The target is the ribonuclease P protein component from a Bdellovibrionales bacterium.

Target sequence: MSKVVTERFPKTARLLRTSDFSFRPFRRYETASFRIFYTTAGSGRLGLSISKRVLKNASARNRVRRLAREAFRKNRELFAGMDLNVVGRDRLREAWKHLSTKEVASELSDFIAKTR

Starting minibinder: SREELRELLARFKKLLPEDQPDDNAKFTFEQLVELGGEEFIRRFLDYAEEKGIKRFESFEEFMEFLMDFVERFQ

Backbone model:
């Protein structure tokens, strides 16, 4: 067997090593209504994604976004140093009409308590 | 450079689902620049192209792919 048989030397793969970057990975957490992708190397920012596949009605999506933003705003200190990408789960299809800011705030507080 | 950053952002936006607001795309791009710099984003975009990905079907799919990319190269 010759030296040309080794497949562990693709230059592209070595150049993609994360050791070349100062990076903290995203982590995930799941609540009743959301899947949360977060990092602890952030500045207290919130991104929201509620797809048309989950809620086809734009006003329903906007209602859930508004509830999540309000809950985040009211509890801003708890998210200091974090960035959150919050994704609406399929369960919202049945729950969105009855979802409240208090319930969203409870889900976000549980997230913080469980991921400290 | 500014021109290169603008080109990277344009490439990045093409990978996100059409139902993402532009603000959400820019926010996510800025998060990645802060976490791993322009070079990280360039390598991620090249990797997605190498895998033949034109556009993710959901933001969740995009995030899962990103997390897998990072895990592979830690």
């Amino acid at each position: 067997m010759s030296k040309v048989v080794t497949e562990r030397f693709p230059k592209t793969a070595r150049l993609l090593r994360t050791s070349d970057f100062s990076f903290r990975p995203f982590r995930r957490y799941e609540t009743a209504s959301f899947r949360i992708f977060y990092t602890t190397a952030g500045s207290g920012r919130l991104g929201l994604s509620i797809s048309k596949r989950v809620l086809k009605n734009a006003s329903a999506r906007n209602r859930v976004r508004r509830l999540a933003r309000e809950a985040f705003r009211k509890n801003r200190e708890l998210f200091a140093g974090m960035d959150l990408n919050v994704v609406g789960r399929d369960r919202l299809r049945e729950a969105w009409k009855h979802l409240s800011t208090k319930e969203v705030a409870s889900e976000l507080s549980d997230f913080i308590a469980k991921t400290r | 450079s500014r021109e290169e950053l603008r080109e990277l952002l344009a490439r990045f936006k093409k990978l996100l689902p059409e139902d993402q607001p532009d603000d959400n795309a820019k926010f996510t791009f800025e998060q990645l620049v802060e976490l791993g710099g322009e070079e990280f984003i360039r390598r991620f975009l090249d990797y997605a192209e190498e895998k033949g990905i034109k556009r993710f079907e959901s933001f969740e799919e995009f995030m899962e792919f990103l997390m897998d990319f990072v895990e592979r190269f830690q």

All structures and effects on binding described here are estimates from computer modelling rather than experimental measurements.

## Design 1: N24F

N24F leaves predicted affinity about the same. In the binder's second helix, N24 hydrogen-bonds to the backbone of target L48, whereas phenylalanine lies against target G47, L48, S49 and N85. The added packing may just repay the lost bond, and the starting design remains the reference.

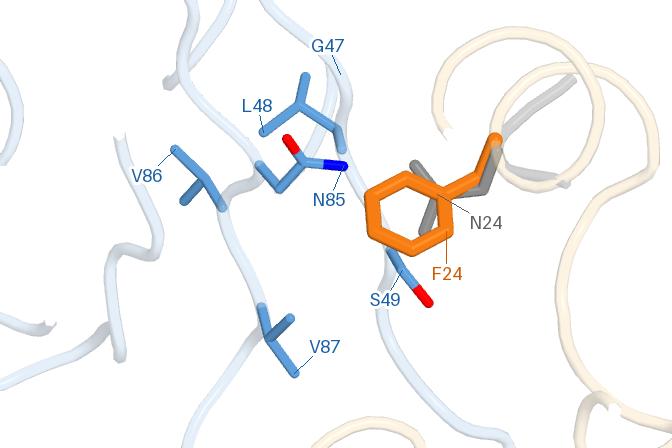
N24F near target G47, L48, S49 and N85, with the old side chain gray, the new one orange and target residues blue. In every panel, a dashed line is a polar contact in that particular model; the text goes by what most predictions agree on, which may be fewer bonds.

## Design 2: T28V

T28V is expected to help and becomes the reference. Both side chains only graze target N85 from the second helix. Elsewhere, binder L35 reaches target P25, and binder E71 forms a salt bridge with target R24. Replacing a hydroxyl with a methyl may settle the helix, but the local contacts offer no explanation.

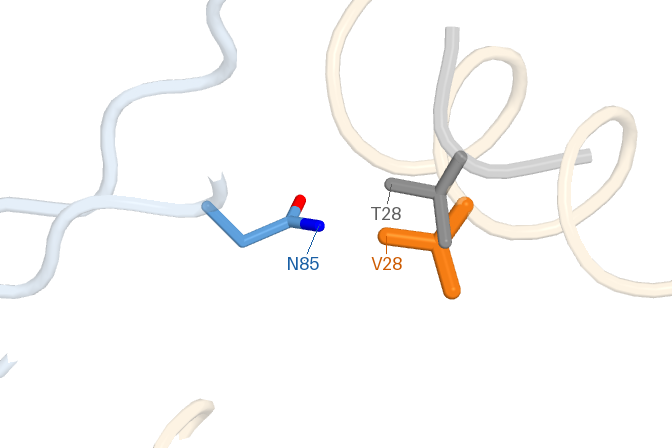
T28V beside target N85.

## Design 3: Q20E

With Q20E, predicted affinity rises sharply, making this the new reference. The loop residue hydrogen-bonds to target S49 before and after. The binder shifts, bringing its M63 against target N85 while giving up some contacts, including the recent salt bridge. A carboxylate may accept the serine's hydrogen bond more strongly and suit a target rich in lysine and arginine.

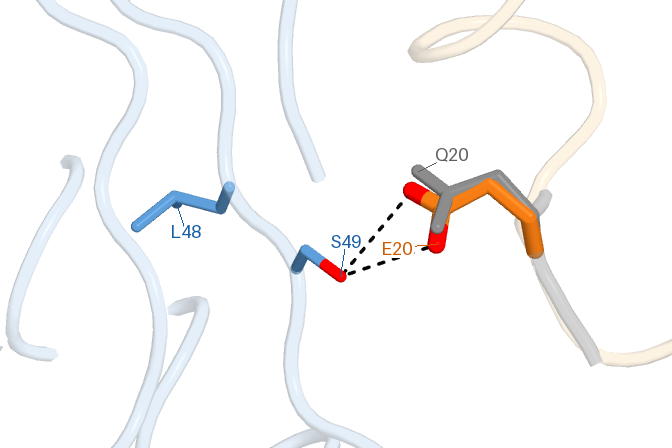
Q20E with target L48 and S49.

## Design 4: L66V

L66V makes no appreciable difference to predicted binding and is dropped. Either side chain, on the binder's fourth helix, touches target F26, and the binder repositions with both gains and losses. A smaller hydrophobic residue seems sufficient here.

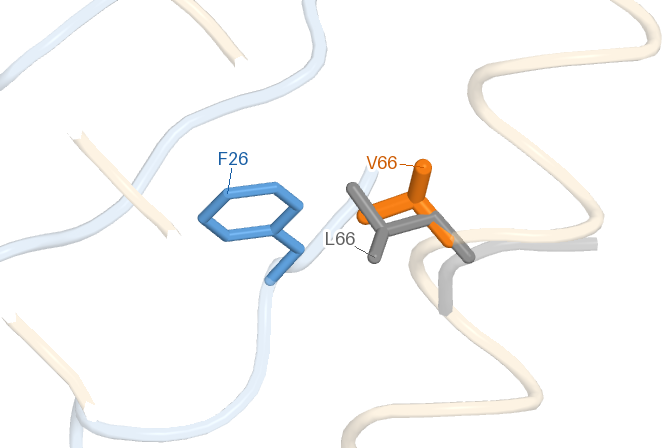
L66V against target F26.

## Design 5: V70Q

Predicted affinity holds steady with V70Q, so the reference stands. Valine, late in the fourth helix, contacts target F23. Glutamine instead extends along target R24, P25 and F26 and hydrogen-bonds to the F26 backbone. The new bond may be offset by lost hydrophobic contact, as binder M63 also leaves target N85.

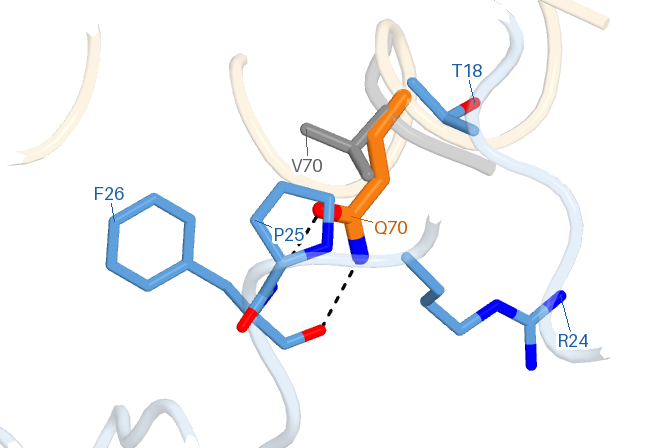
V70Q beside target R24, P25 and F26.

## Design 6: D23F

The D23F design is predicted to bind much more weakly and is discarded. Aspartate, early in the second helix, only brushes target R69, and phenylalanine finds no lasting partner. The binder moves and even gains packing elsewhere, so the contacts do not explain the drop. The aspartate may stabilize the helix or supply useful negative charge.

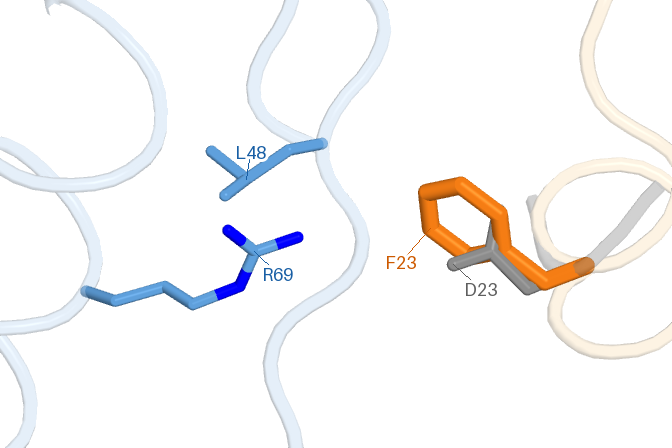
D23F near target L48 and R69.

## Design 7: S1A and N24D

Together, S1A and N24D are expected to hurt severely, and neither is kept. The model can no longer place the binder reliably. In the reference, binder S1 has no stable target contact, while N24 skims target G47, L48 and S49. Aspartate lacks an amide donor and might be costly to bury there, though the pair does not isolate that effect.

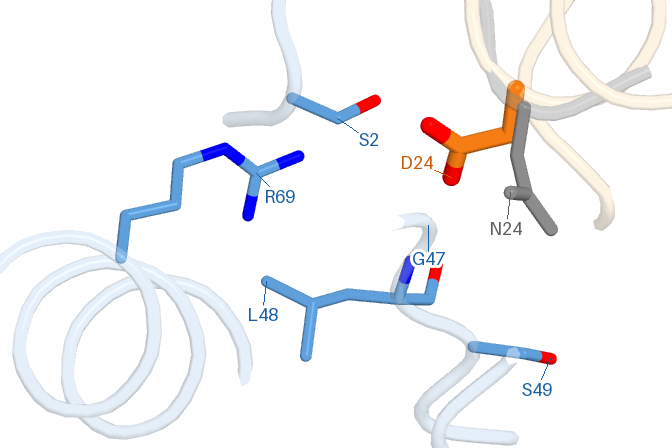
N24D overlaid on the reference pose near target G47, L48 and S49.

## Design 8: F27E and L66V

Predicted affinity falls steeply with F27E and L66V, and the reference stays. The binding position again becomes uncertain. Binder F27, in the second helix, had covered target R45, L46, G47 and D83. Since L66V alone was tolerated beside target F26, the likely cause is F27E, which removes a broad ring and puts negative charge near target D83.

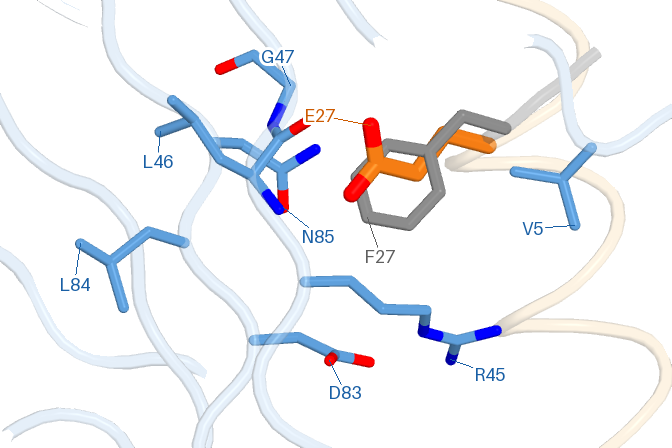
F27E overlaid on the reference pose near target R45, L46, G47 and D83.

## Design 9: E34K and F59W

Combining E34K and F59W gives what is expected to be a far weaker binder, and both are set aside. E34, in the second helix, forms a salt bridge with target R45 despite the nearby acidic target D83. Lysine loses that bridge and only glances off target L16 and A41. In the fourth helix, tryptophan keeps F59's contacts with target S49 and V87 but loses N85. Either mutation could contribute.

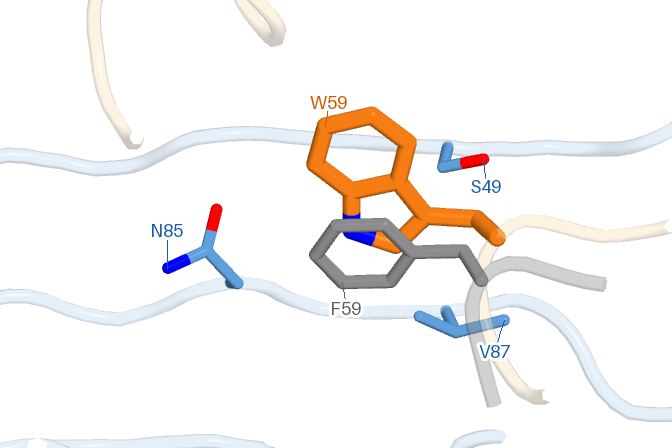
F59W with target S49, N85 and V87.

## Design 10: E34Q

E34Q lowers predicted affinity and is not retained. Glutamine still hydrogen-bonds to target R45 and removes the like-charge pairing with target D83, but it cannot form a salt bridge. Attraction to the arginine apparently outweighs repulsion from the aspartate.

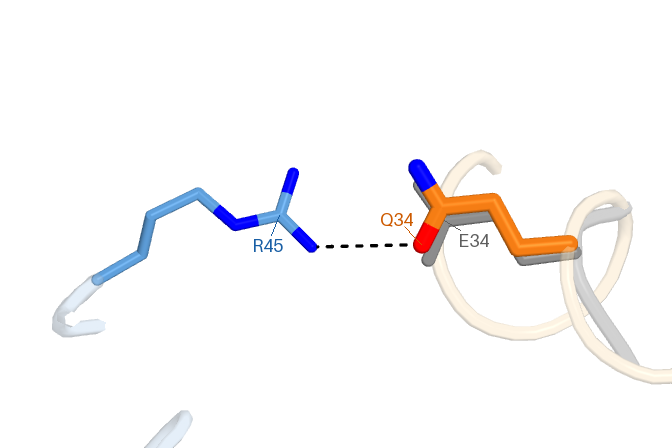
E34Q beside target R45.

## Design 11: E34A

E34A is predicted to weaken binding greatly, so glutamate stays. Alanine is too short to reach target R45, and packing gained elsewhere as the binder shifts does not compensate. The series suggests that a salt bridge serves best here, with a neutral hydrogen bond only a partial substitute.

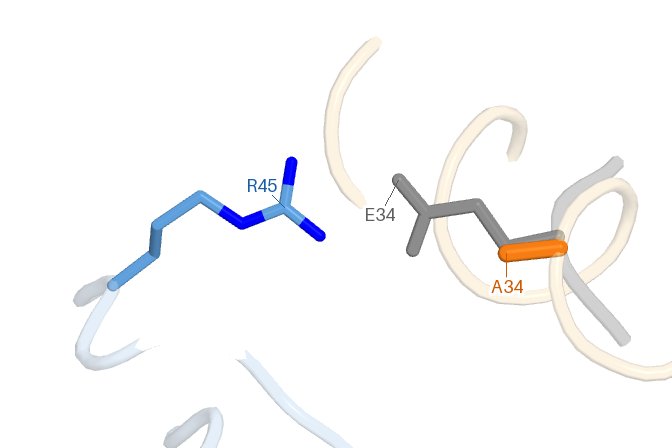
E34A near target R45.

## Design 12: L5E

The L5E design is expected to bind about as well as the reference and does not replace it. Neither side chain makes sustained target contact from the first helix. Negative charge at this position brings no evident benefit.

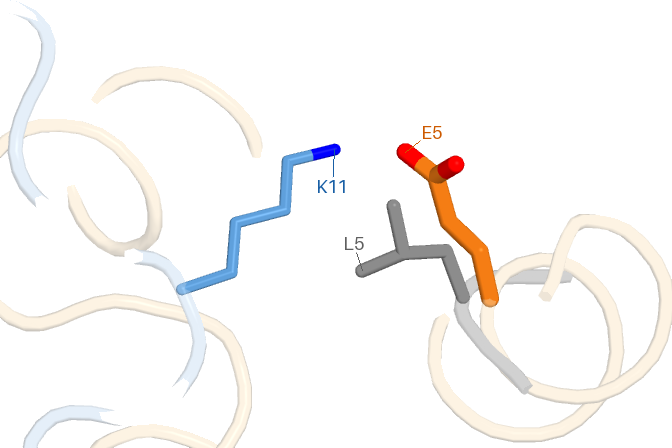
L5E with target K11.

## Design 13: F40L and V70Q

With F40L and V70Q, the design is predicted to bind more tightly and becomes the reference. In the third helix, leucine preserves F40's contact with target F21. Q70 trades valine's contact with target F23 for F21, R24 and F26, again bonding to the F26 backbone. Binder L32 also reaches target F21. V70Q alone was neutral, so the gain may come from F40L or from the combination, perhaps because the smaller leucine lets its neighbours close around that ring.

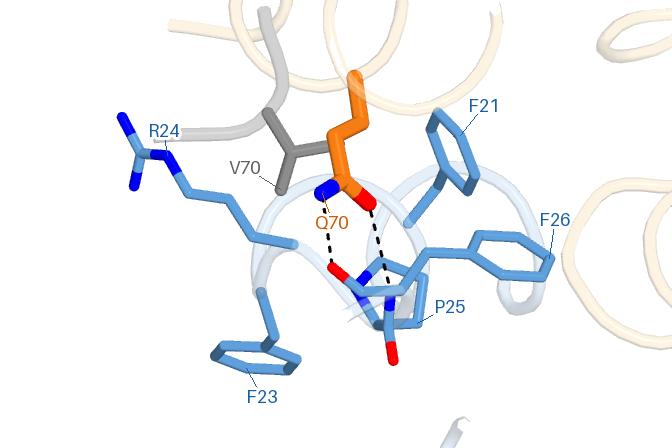
V70Q among target F21, F23, R24, P25 and F26.

## Design 14: F59W

On its own, F59W is expected to hurt and is left out. Phenylalanine spans target S49, N85 and V87, whereas tryptophan retains only S49. Binder E60 also loses target F37, and binder L32 and L35 lose target F21. The larger ring probably fits this strand surface poorly.

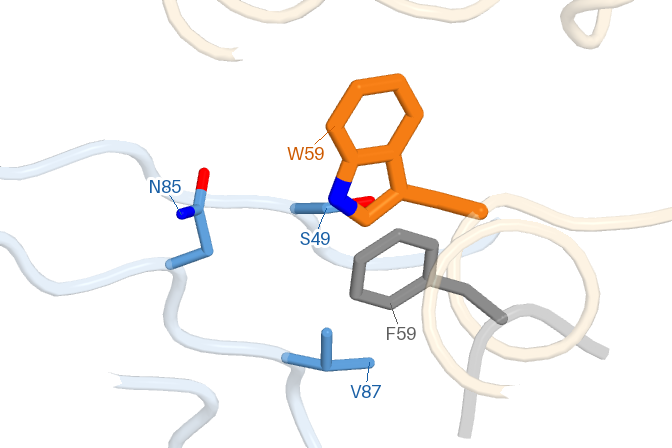
F59W near target S49, N85 and V87.

## Design 15: G37W and F73M

Predicted affinity falls with G37W and F73M, and the reference is unchanged. In a binder loop, tryptophan reaches target F23 and P25 where glycine had no steady partner. Near the binder's C-terminus, methionine gives up F73's contacts with target T18, F21 and S22. Binder L32 and L35 also leave target F21. Weaker coverage of that ring may outweigh the new packing, but the two mutations cannot be separated.

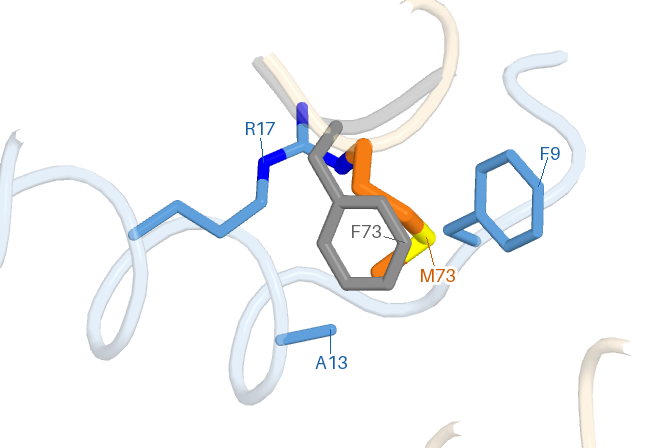
F73M with target F9, A13 and R17.

## Design 16: V33I

V33I has essentially no effect on predicted affinity and is not adopted. Neither side chain engages the target from this second-helix position, so the extra carbon appears to have nothing to contribute.

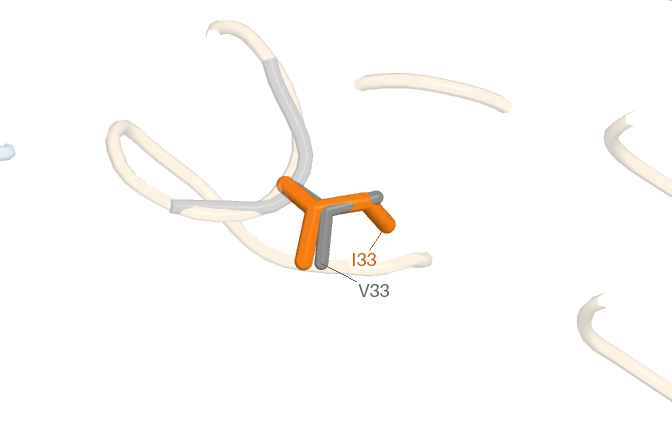
V33I, with no target residue close enough to be drawn.

## What the predictions favor

The best design overall is design 13, which carries Q20E, T28V, F40L and V70Q and is predicted to bind much more tightly than the starting minibinder.

Final sequence: SREELRELLARFKKLLPEDEPDDNAKFVFEQLVELGGEELIRRFLDYAEEKGIKRFESFEEFMEFLMDFQERFQ

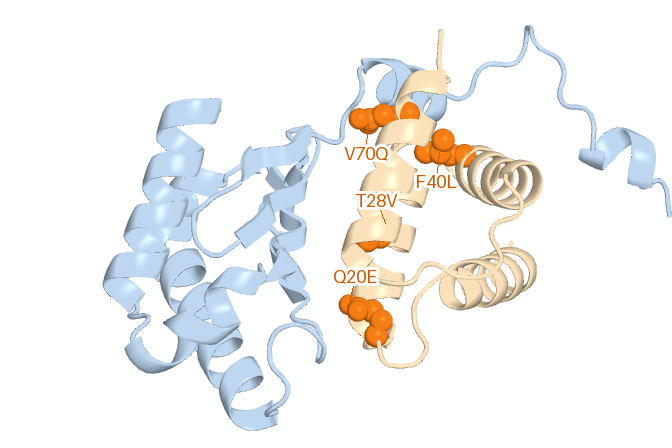
The final complex, with the target pale blue, the binder pale orange and side chains that differ from the start as orange spheres.

The predictions favor hydrophobic coverage of the target's strands and exposed aromatic rings. Binder F27 lies across target R45, L46 and G47, and binder F59 spans target S49, N85 and V87. Binder M63 and M67 meet target F26 and F37, while binder L32, L35, L40, F69 and F73 surround target F21. Fit appears to matter more than bulk: phenylalanine is preferred to tryptophan at binder position 59, and position 66 tolerates either leucine or valine.

Among polar contacts, the models favor glutamate at binder position 20, facing target S49, and at 34, facing target R45. Binder E60, E64 and E71 form further salt bridges with target R35, R28 and R24, though these were not tested by mutation. The amides of binder N24 and Q70 bond to the target backbone, yet neither is clearly superior to a hydrophobic alternative in a single substitution.

The predictions argue against removing the negative charge at binder position 34 or replacing binder D23 with phenylalanine. Less certainly, because the evidence comes from paired mutations, they discourage acids at binder positions 24 and 27 and the loss of the ring at 73. On this basic target, negative charge is favored at particular sites, with nonpolar side chains left to cover the surface between them.